# Reshaping a nanobody against a Burkholderiaceae DNA-binding protein

The surface this nanobody covers is a patch of loops and helices on a DNA-binding protein from Burkholderiaceae. It mixes charged side chains and exposed backbone with a leucine and a tyrosine. Every structure and every conclusion about binding here comes from computational prediction, not measurement.

Target sequence: MTGEAELAARIAQTACQIREWCQRNDYAITIDDCIPERAAARVLGYRSPDALRKQVSDGRNLMNYRLRGNVRHYPVLDVARIIEAGWNRNGK

Starting nanobody: QVQLVESGGGSVQAGGSLRLSCAASGSISSFNIVGWYRQAPGKQRELVAAIESSGYTYYADFVKGRFTISRDNAKNTVYLQMNSLKPEDTAVYYCKATRYSDGGPLDSTDYWGQGTQVTVSS

Computed backbone of the complex, before any changes:
Amino acid sequence: MTGEAELAARIAQTACQIREWCQRNDYAITIDDCIPERAAARVLGYRSPDALRKQVSDGRNLMNYRLRGNVRHYPVLDVARIIEAGWNRNGK
Amino acid sequence: QVQLVESGGGSVQAGGSLRLSCAASGSISSFNIVGWYRQAPGKQRELVAAIESSGYTYYADFVKGRFTISRDNAKNTVYLQMNSLKPEDTAVYYCKATRYSDGGPLDSTDYWGQGTQVTVSS
């Protein structure tokens, strides 16, 4: 099993956990599998949606997003990838 | 102590190519993100392309497939291959590396290079 396959499997599993968490907490998941910025901030452990927004704008988080009105929505797979990228290669 | 040194800038005619290099004094693989930013006179600095430690690559929309970012861990270097250059690409290009201190972006540190000039004449 390659390290790339292991990472992809962890991302897919984490994405499933994010979707379940969003359902339990009444956050809508759009048909294109995106969640609102406030949900993404809570999942990633940011103090506020504005803190997440700043880090994405600064390139410290390389997540894509779509606007629905003036609210950013992030793909669940991008959120999952950021969670998994936070683990160092020797620690986890 | 981290130092990033950009090279490969210069002048080229429109349609030409340049390859930028960002060499790190330490291990480039220790950074979670390495990316290229550019700043033209009178404009804000903007992200051009970036690569994550996982190999995931990101490109700004204005790149439109003209640029390719890559990493060579053995040489501790990240490259930006720029093809089909336009006068609008004229800017100072900066390398930035970001390290997550707690394994996540919440507590991260940015390191910047000094920049390399790219000039594209029509």
């Amino acid at each position: 099993m390659t390290g790339e396959a292991e990472l992809a499997a962890r991302i897919a599993q984490t994405a499933c956990q994010i979707r379940e968490w969003c359902q339990r907490n009444d956050y809508a998941i759009t048909i294109d599998d995106c969640i609102p910025e406030r949900a993404a901030a809570r999942v990633l452990g940011y103090r506020s949606p504005d803190a997440l927004r700043k880090q994405v704008s600064d390139g410290r988080n390389l997540m894509n997003y779509r606007l629905r009105g003036n609210v950013r929505h992030y793909p669940v797979l991008d959120v999952a990838r950021i969670i998994e990228a936070g683990w160092n290669r020797n620690g986890k | 102590q981290v130092q990033l040194v950009e090279s490969g800038g210069g002048s080229v005619q429109a349609g030409g190519s340049l390859r930028l290099s960002c060499a790190a004094s330490g291990s480039i693989s220790s950074f979670n993100i390495v990316g290229w930013y550019r700043q033209a006179p009178g404009k804000q600095r903007e992200l051009v392309a970036a690569i994550e430690s996982s190999g995931y690559t990101y490109y700004a929309d204005f790149v439109k497939g003209r640029f390719t970012i890559s990493r060579d861990n053995a040489k501790n270097t990240v490259y930006l291959q720029m093809n089909s250059l336009k006068p609008e690409d004229t800017a100072v290009y900066y390398c930035k590396a970001t390290r997550y201190s707690d394994g996540g972006p919440l507590d991260s540190t940015d390191y910047w290079g000094q920049g390399t000039q790219v000039t594209v004449s029509s």

Residues are numbered sequentially along each chain, not by an antibody scheme. All substitutions are in the nanobody, mostly in its binding loops, CDR1 to CDR3. Each mutant is built on and compared with the running best, initially the starting design.

## Tyrosine 56 to phenylalanine

Q: Tyr56 in CDR2 hydrogen-bonds to target Asn64 and rests against target Arg81. What does removing its hydroxyl do?

A: The prediction is essentially unchanged, so Tyr56 stays. Phenylalanine gives up the hydrogen bond but lies against target Leu62 and Arg81, perhaps an even trade.

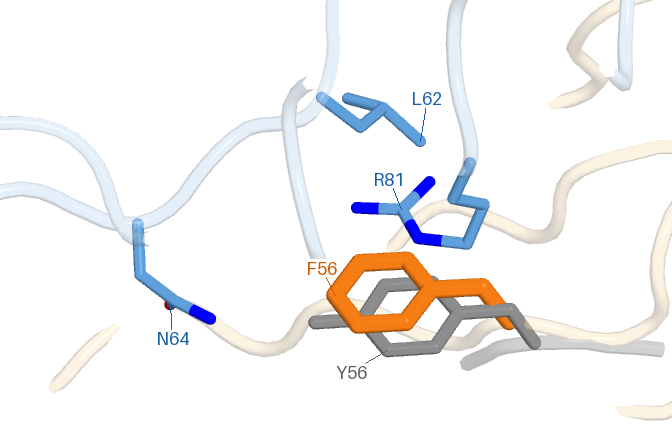
Tyrosine 56 to phenylalanine near target Leu62, Asn64 and Arg81, with the old side chain gray, the new one orange and target residues blue. In every panel, a dashed line is a polar contact in that particular model; the discussion ignores those that don't recur across predictions.

## Glycine 104 to aspartate

Q: Gly104 in CDR3 has no consistent target contact. Does a charged side chain matter here?

A: Predicted binding holds level, and glycine remains. Aspartate only grazes target Gly86 and Trp87, probably too lightly to count.

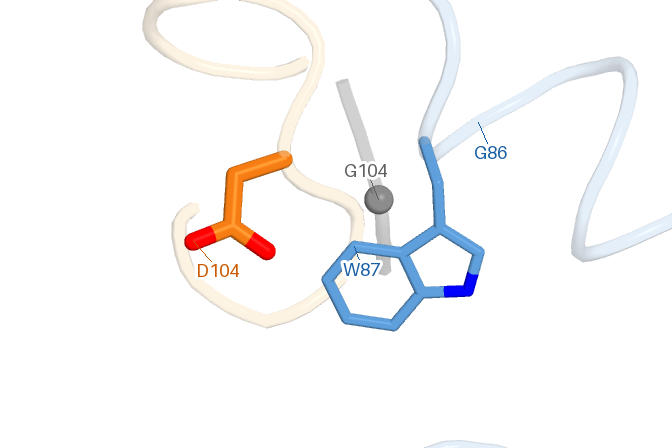
Glycine 104 to aspartate, with target Gly86 and Trp87.

## Glutamate 52 to glutamine, leucine 106 to isoleucine

Q: Glu52 in CDR2 touches target Leu62 and forms a salt bridge with target Arg81. Leu106 in CDR3 leans on target Tyr46. How does this pair fare?

A: It brings a predicted loss and is dropped. No reliable binding arrangement emerges. Either the missing charge or the shifted side-chain branch could be responsible.

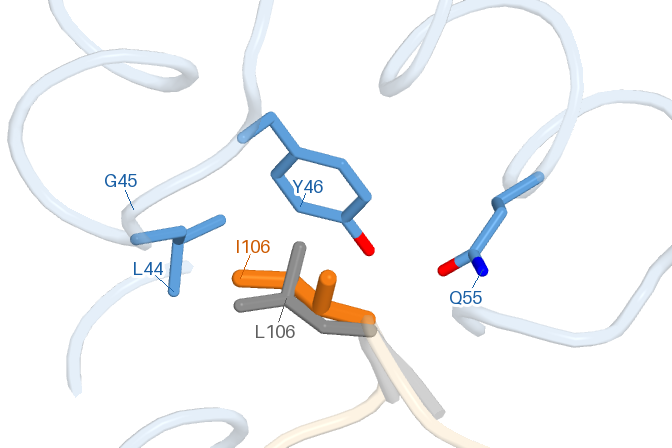
Leucine 106 to isoleucine, with target Tyr46 and Gln55.

## Tyrosine 58 to leucine, tyrosine 100 to tryptophan

Q: Tyr58 in CDR2 brushes target Leu62 and Asn64, while Tyr100 in CDR3 hydrogen-bonds to the target's Arg60 backbone. What follows from shrinking one and enlarging the other?

A: A predicted gain makes this the running best. Leu58 settles against target Leu62. Trp100 keeps the backbone bond and reaches target Ile82, Ala85 and Gly86. Nearby, the nanobody's Tyr56 takes over from Glu52 against target Leu62. Added nonpolar contact probably helps, though neither substitution can claim sole credit.

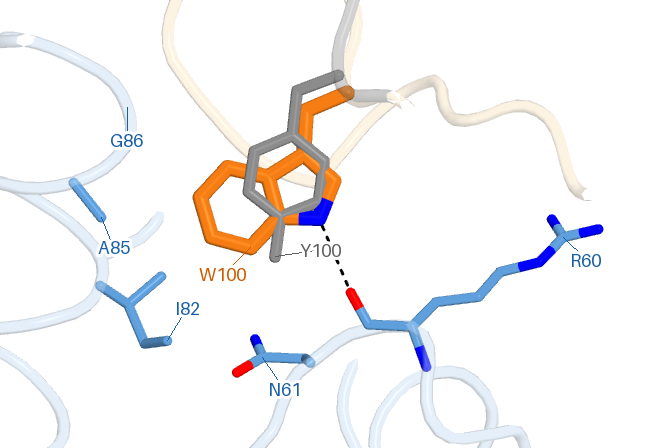
Tyrosine 100 to tryptophan, with target Arg60, Ile82, Ala85 and Gly86.

## Tyrosine 56 to glutamate, lysine 96 to glutamate, leucine 106 to valine

Q: Tyr56 contacts target Leu62, Asn64 and Arg81. Lys96 in CDR3 hydrogen-bonds to the target's Asp58 backbone, and Leu106 meets target Gly45 and Tyr46. What if all three change?

A: The predicted loss is large, and the mutant is discarded. The model cannot place it with confidence. Glutamate cannot donate lysine's hydrogen bond, but the lost ring and shortened leucine are suspects too.

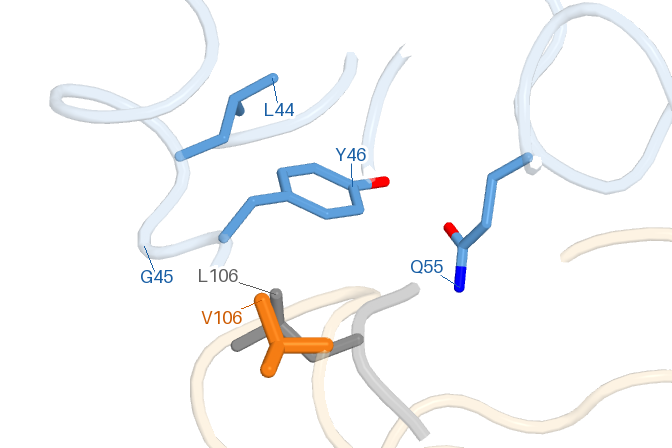
Leucine 106 to valine, with target Gly45 and Tyr46.

## Tryptophan 100 to alanine, serine 108 to glycine

Q: Trp100 bonds to the target's Arg60 backbone and covers its Ile82, Ala85 and Gly86. Ser108 in CDR3 skims target Gln55 and Arg60. What does trimming both do?

A: A large predicted loss rules this out. The complex becomes uncertain, plausibly because the ring is gone, although glycine may also loosen the loop.

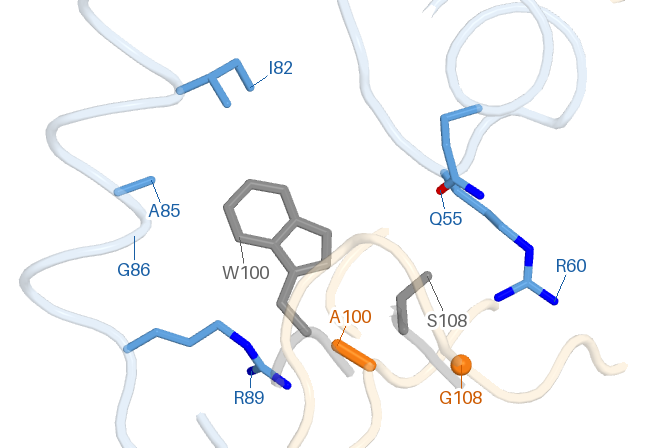
Tryptophan 100 to alanine and serine 108 to glycine, with target Gln55, Arg60 and Ile82.

## Aspartate 110 to glutamine

Q: Asp110 in CDR3 lies against target Arg60 and forms a salt bridge with it. How does a neutral side chain compare?

A: It gives a predicted loss, so aspartate stays. Glutamine still touches target Arg60 but cannot pair with its charge, which likely explains the decline.

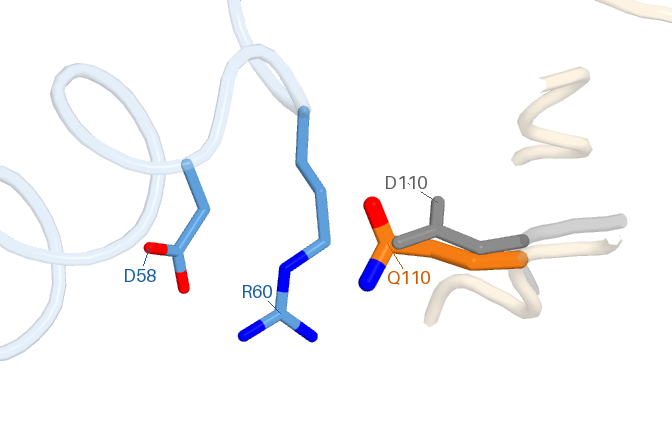
Aspartate 110 to glutamine, with target Asp58 and Arg60.

## Arginine 99 to proline

Q: Arg99 in CDR3 has no lasting target contact. What does proline do here?

A: The outcome is a predicted loss, and arginine is kept. Proline makes no lasting contact either, but the nanobody shifts. Its Thr98 and Trp100 lose their respective packing and hydrogen bond with target Arg60, and its Pro105 loses a backbone bond to target Gln55. Proline's constrained backbone probably distorts the loop.

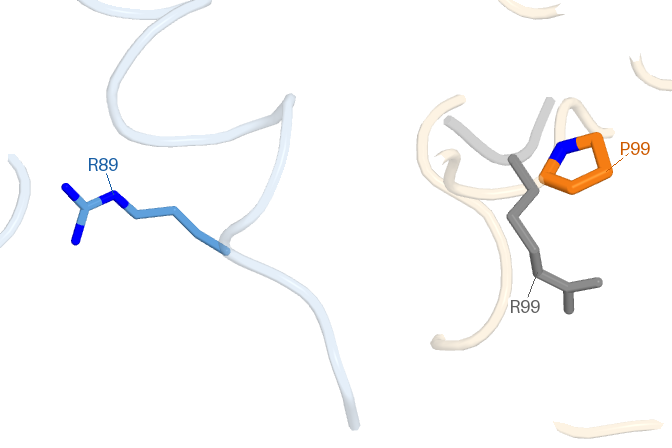
Arginine 99 to proline, with target Arg89.

## Tyrosine 56 to valine, serine 108 to asparagine

Q: Tyr56 spans target Leu62, Asn64 and Arg81, while Ser108 lightly meets target Gln55 and Arg60. What comes of replacing both?

A: This pair is set aside after a large predicted loss, with no dependable model of the complex. Valine may be too short to replace the ring, or asparagine may crowd its site.

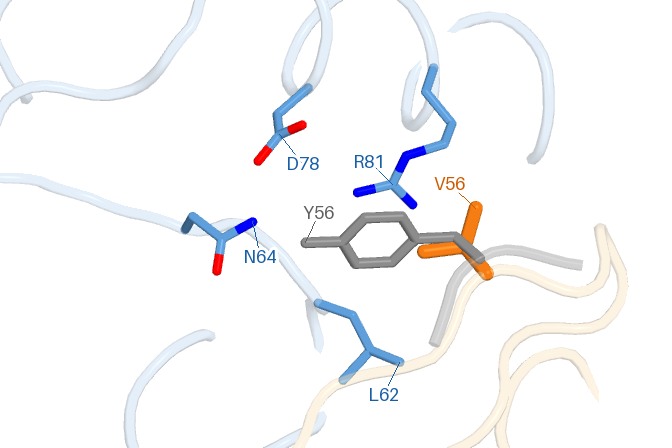
Tyrosine 56 to valine, with target Leu62, Asn64 and Arg81.

## Phenylalanine 31 to serine

Q: Phe31 in CDR1 makes no regular target contact. Does its ring matter?

A: The prediction hardly moves, and Phe31 stays. Serine does not engage the target either, suggesting a position outside the interface.

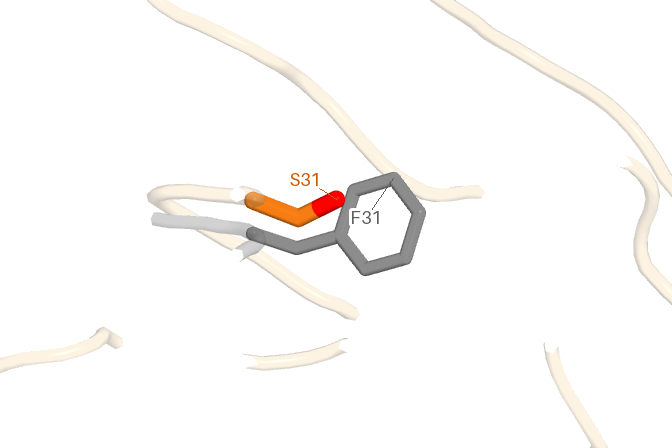
Phenylalanine 31 to serine, with no target residue close enough to draw.

## Serine 108 to glutamate

Q: Ser108 sits at the edge of target Gln55 and Arg60. What does a negative charge do there?

A: It yields a predicted loss and is not kept. Glutamate hydrogen-bonds to target Gln55 and forms a salt bridge with target Arg60. However, that arginine now lies near the nanobody's positive Lys96, while nanobody Trp100 and Pro105 lose contacts. The disturbance apparently outweighs the new bonds.

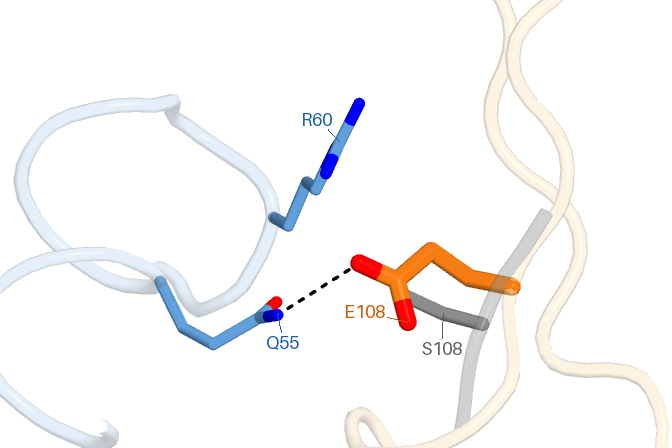
Serine 108 to glutamate, with target Gln55 and Arg60.

## Tyrosine 56 to phenylalanine, alongside Leu58 and Trp100

Q: Tyr56 now rests on target Leu62 and Arg81 and still hydrogen-bonds to target Asn64. How does phenylalanine fare in this setting?

A: This time it is a predicted gain, and the new running best. The ring keeps its packing without the hydrogen bond. The contacts do not explain the different outcome, though neighboring Leu58 may favor a less polar ring.

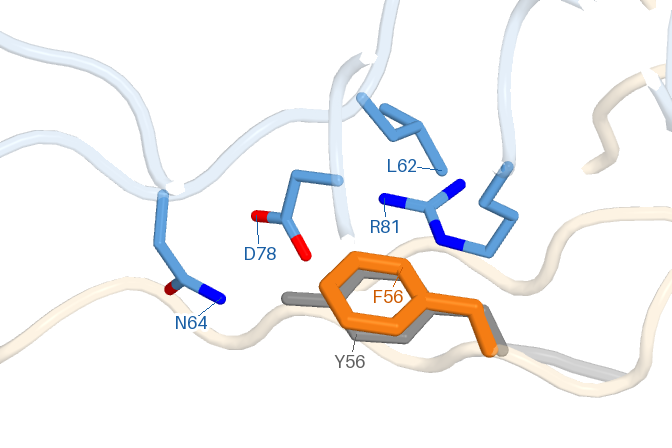
Tyrosine 56 to phenylalanine, with target Leu62, Asn64 and Arg81.

## Lysine 96 to histidine

Q: Lys96 hydrogen-bonds to the target's Asp58 backbone. Can histidine do the same job?

A: A large predicted loss keeps lysine in place. Histidine holds no stable contact, probably because it is shorter and mostly uncharged.

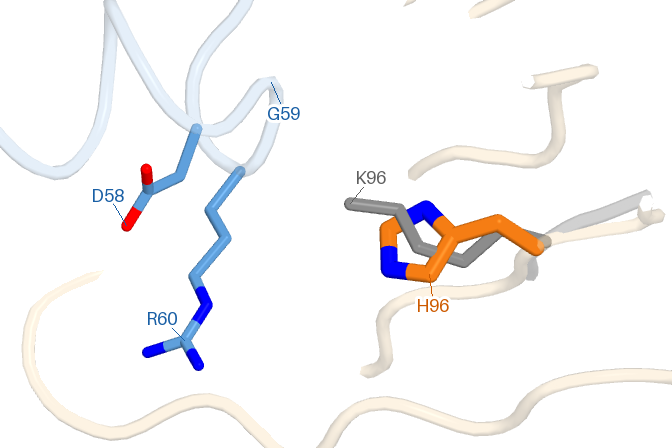
Lysine 96 to histidine, with target Asp58, Gly59 and Arg60.

## Isoleucine 33 to glutamate, lysine 96 to tryptophan, leucine 106 to phenylalanine

Q: Ile33 in CDR1 nestles against target Arg60 and Leu62. Lys96 reaches the target's Asp58 backbone, and Leu106 touches target Gly45 and Tyr46. How does this combination do?

A: It suffers a large predicted loss and is dropped, with no trustworthy placement on the target. A charge at a nonpolar contact and the missing lysine are both plausible causes, as is added bulk.

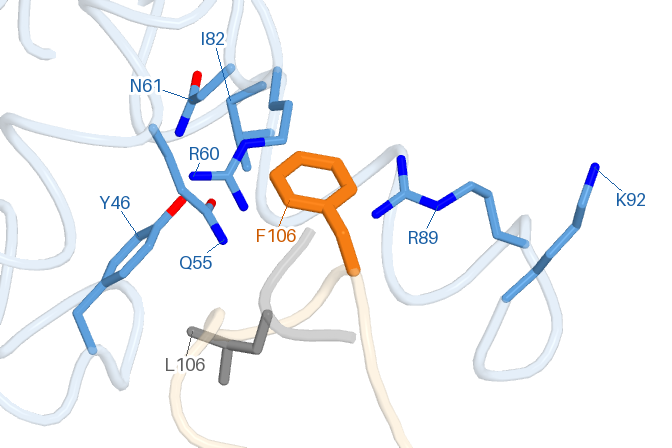
Leucine 106 to phenylalanine, with target Tyr46, Gln55 and Arg60.

## Tryptophan 100 to tyrosine, glycine 104 to aspartate, proline 105 to isoleucine

Q: Trp100 bonds to the target's Arg60 backbone and covers its Ile82, Ala85 and Gly86, the last of which Gly104 grazes. Pro105 touches target Asn61 and Ile82, and its backbone bonds to target Gln55. What does reworking this CDR3 stretch do?

A: All three carry forward on a predicted gain. Tyr100 keeps the backbone bond and leans on target Trp87, while Asp104 brushes target Trp87 and Arg89. Ile105 retains the bond to target Gln55, lies against target Asn61 and Trp87, and adds a backbone-to-backbone hydrogen bond with that tryptophan. Elsewhere, Leu58 now rests on target Asn64.

Isoleucine has a backbone NH that proline lacks, which may enable the new bond, but these substitutions are not separated in this setting.

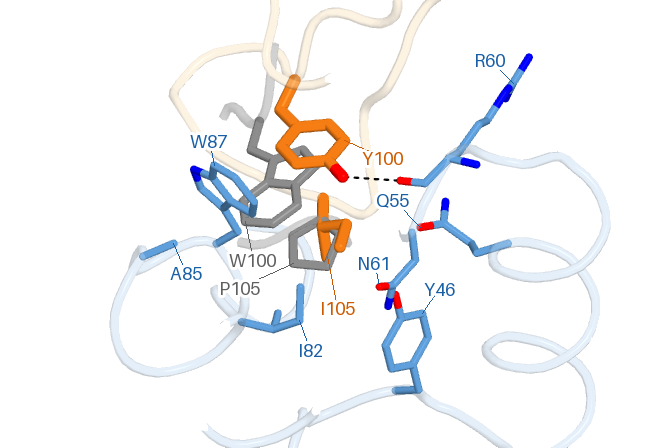
Proline 105 to isoleucine and tryptophan 100 to tyrosine, with target Gln55, Arg60, Asn61 and Trp87.

## Leucine 58 to isoleucine, glycine 103 to leucine

Q: Leu58 rests on target Asn64, and Gly103 in CDR3 skims target Gly86 and Trp87. What do these nonpolar replacements bring?

A: They bring a large predicted loss, and neither stays. Ile58 meets target Leu62 and Asn64, while Leu103 grazes target Arg89. The nanobody's Ile105 loses its hold on target Gln55 and Asn61. Replacing glycine may strain CDR3, though Ile58 could also contribute.

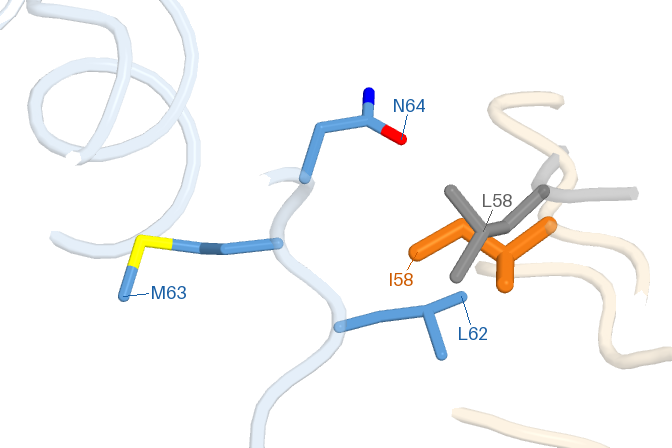
Leucine 58 to isoleucine, with target Leu62, Met63 and Asn64.

## Leucine 58 to threonine

Q: Leu58 lies against target Asn64. How does a smaller, polar residue compare?

A: Leucine stays, as the predicted loss is large. Threonine touches target Leu62 instead, as does the nanobody's Glu52. It may be too short to reach target Asn64.

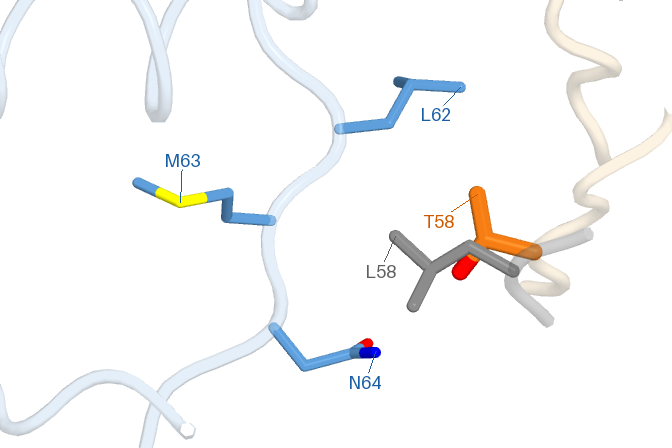
Leucine 58 to threonine, with target Leu62, Met63 and Asn64.

## Glycine 103 to serine, leucine 106 to phenylalanine

Q: Gly103 lightly touches target Gly86 and Trp87, and Leu106 leans on target Tyr46. What does enlarging both do?

A: The pair is dropped after a predicted loss. Ser103 has no consistent contact, while Phe106 still meets target Tyr46. Nanobody Ile105 and Asp110 lose their packing against target Asn61 and Arg60, respectively, suggesting that either substitution, or both, nudges the loop.

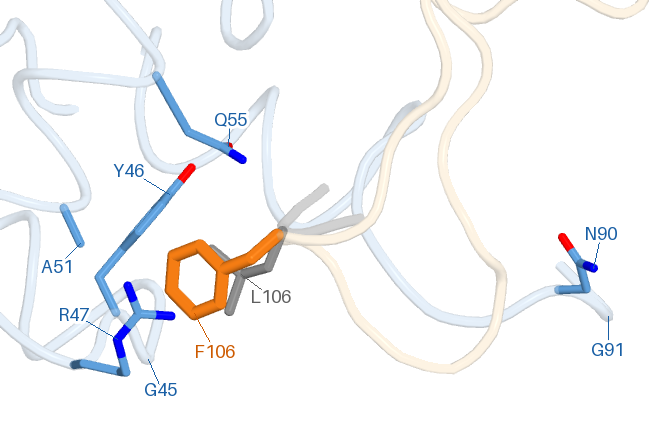
Leucine 106 to phenylalanine, with target Gly45, Tyr46 and Gln55.

## Leucine 58 to tryptophan

Q: Leu58 sits against target Asn64. What happens with a much larger side chain?

A: Tryptophan produces a large predicted loss and is not kept. It only brushes target Leu62, Met63 and Asn64, as tyrosine only brushed this site earlier. Fit appears to matter more than bulk.

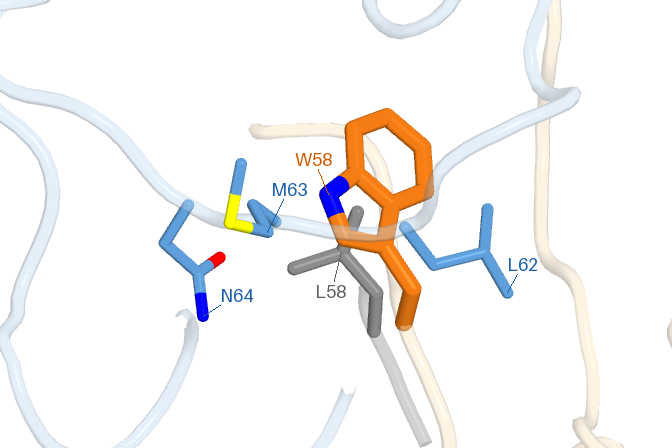
Leucine 58 to tryptophan, with target Leu62, Met63 and Asn64.

## What this target wants

The overall best carries tyrosine 56 to phenylalanine, tyrosine 58 to leucine, glycine 104 to aspartate and proline 105 to isoleucine, with position 100 back at tyrosine. It shows a large predicted gain over the start, and its interface is modelled with confidence.

Final nanobody: QVQLVESGGGSVQAGGSLRLSCAASGSISSFNIVGWYRQAPGKQRELVAAIESSGFTLYADFVKGRFTISRDNAKNTVYLQMNSLKPEDTAVYYCKATRYSDGDILDSTDYWGQGTQVTVSS

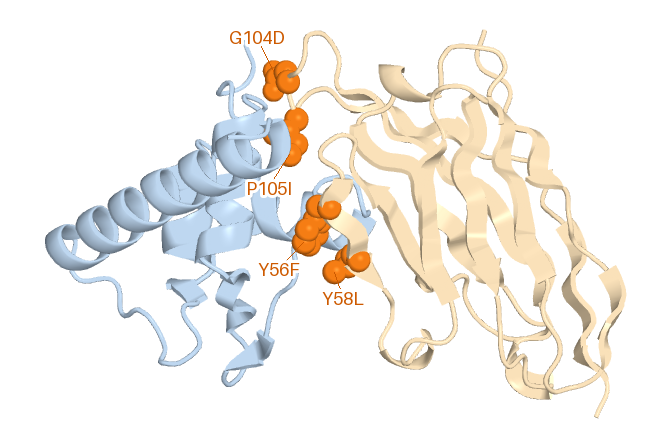
The final complex, with the target pale blue, the nanobody pale orange and side chains that differ from the start as orange spheres.

The predictions favor nonpolar cover for target Leu62 from nanobody Ile33, Ala50 and Phe56, with Leu58 fitted against target Asn64. They favor a long, positive Lys96 reaching the target's Asp58 backbone and a negative Asp110 paired with target Arg60. The best design also keeps Glu52 opposite target Arg81 and Leu106 on target Tyr46, although neither is tested alone. Target Trp87 is met by the nanobody's Ile105 and by an aromatic residue at 100 that also hydrogen-bonds to the target's Arg60 backbone.

In the nanobody, the predictions argue against threonine or tryptophan at 58, histidine at 96, proline at 99, glutamate at 108 and glutamine at 110. More tentatively, they favor keeping glycine at 103 and avoiding any substitution that disturbs the backbone hydrogen bonds of CDR3.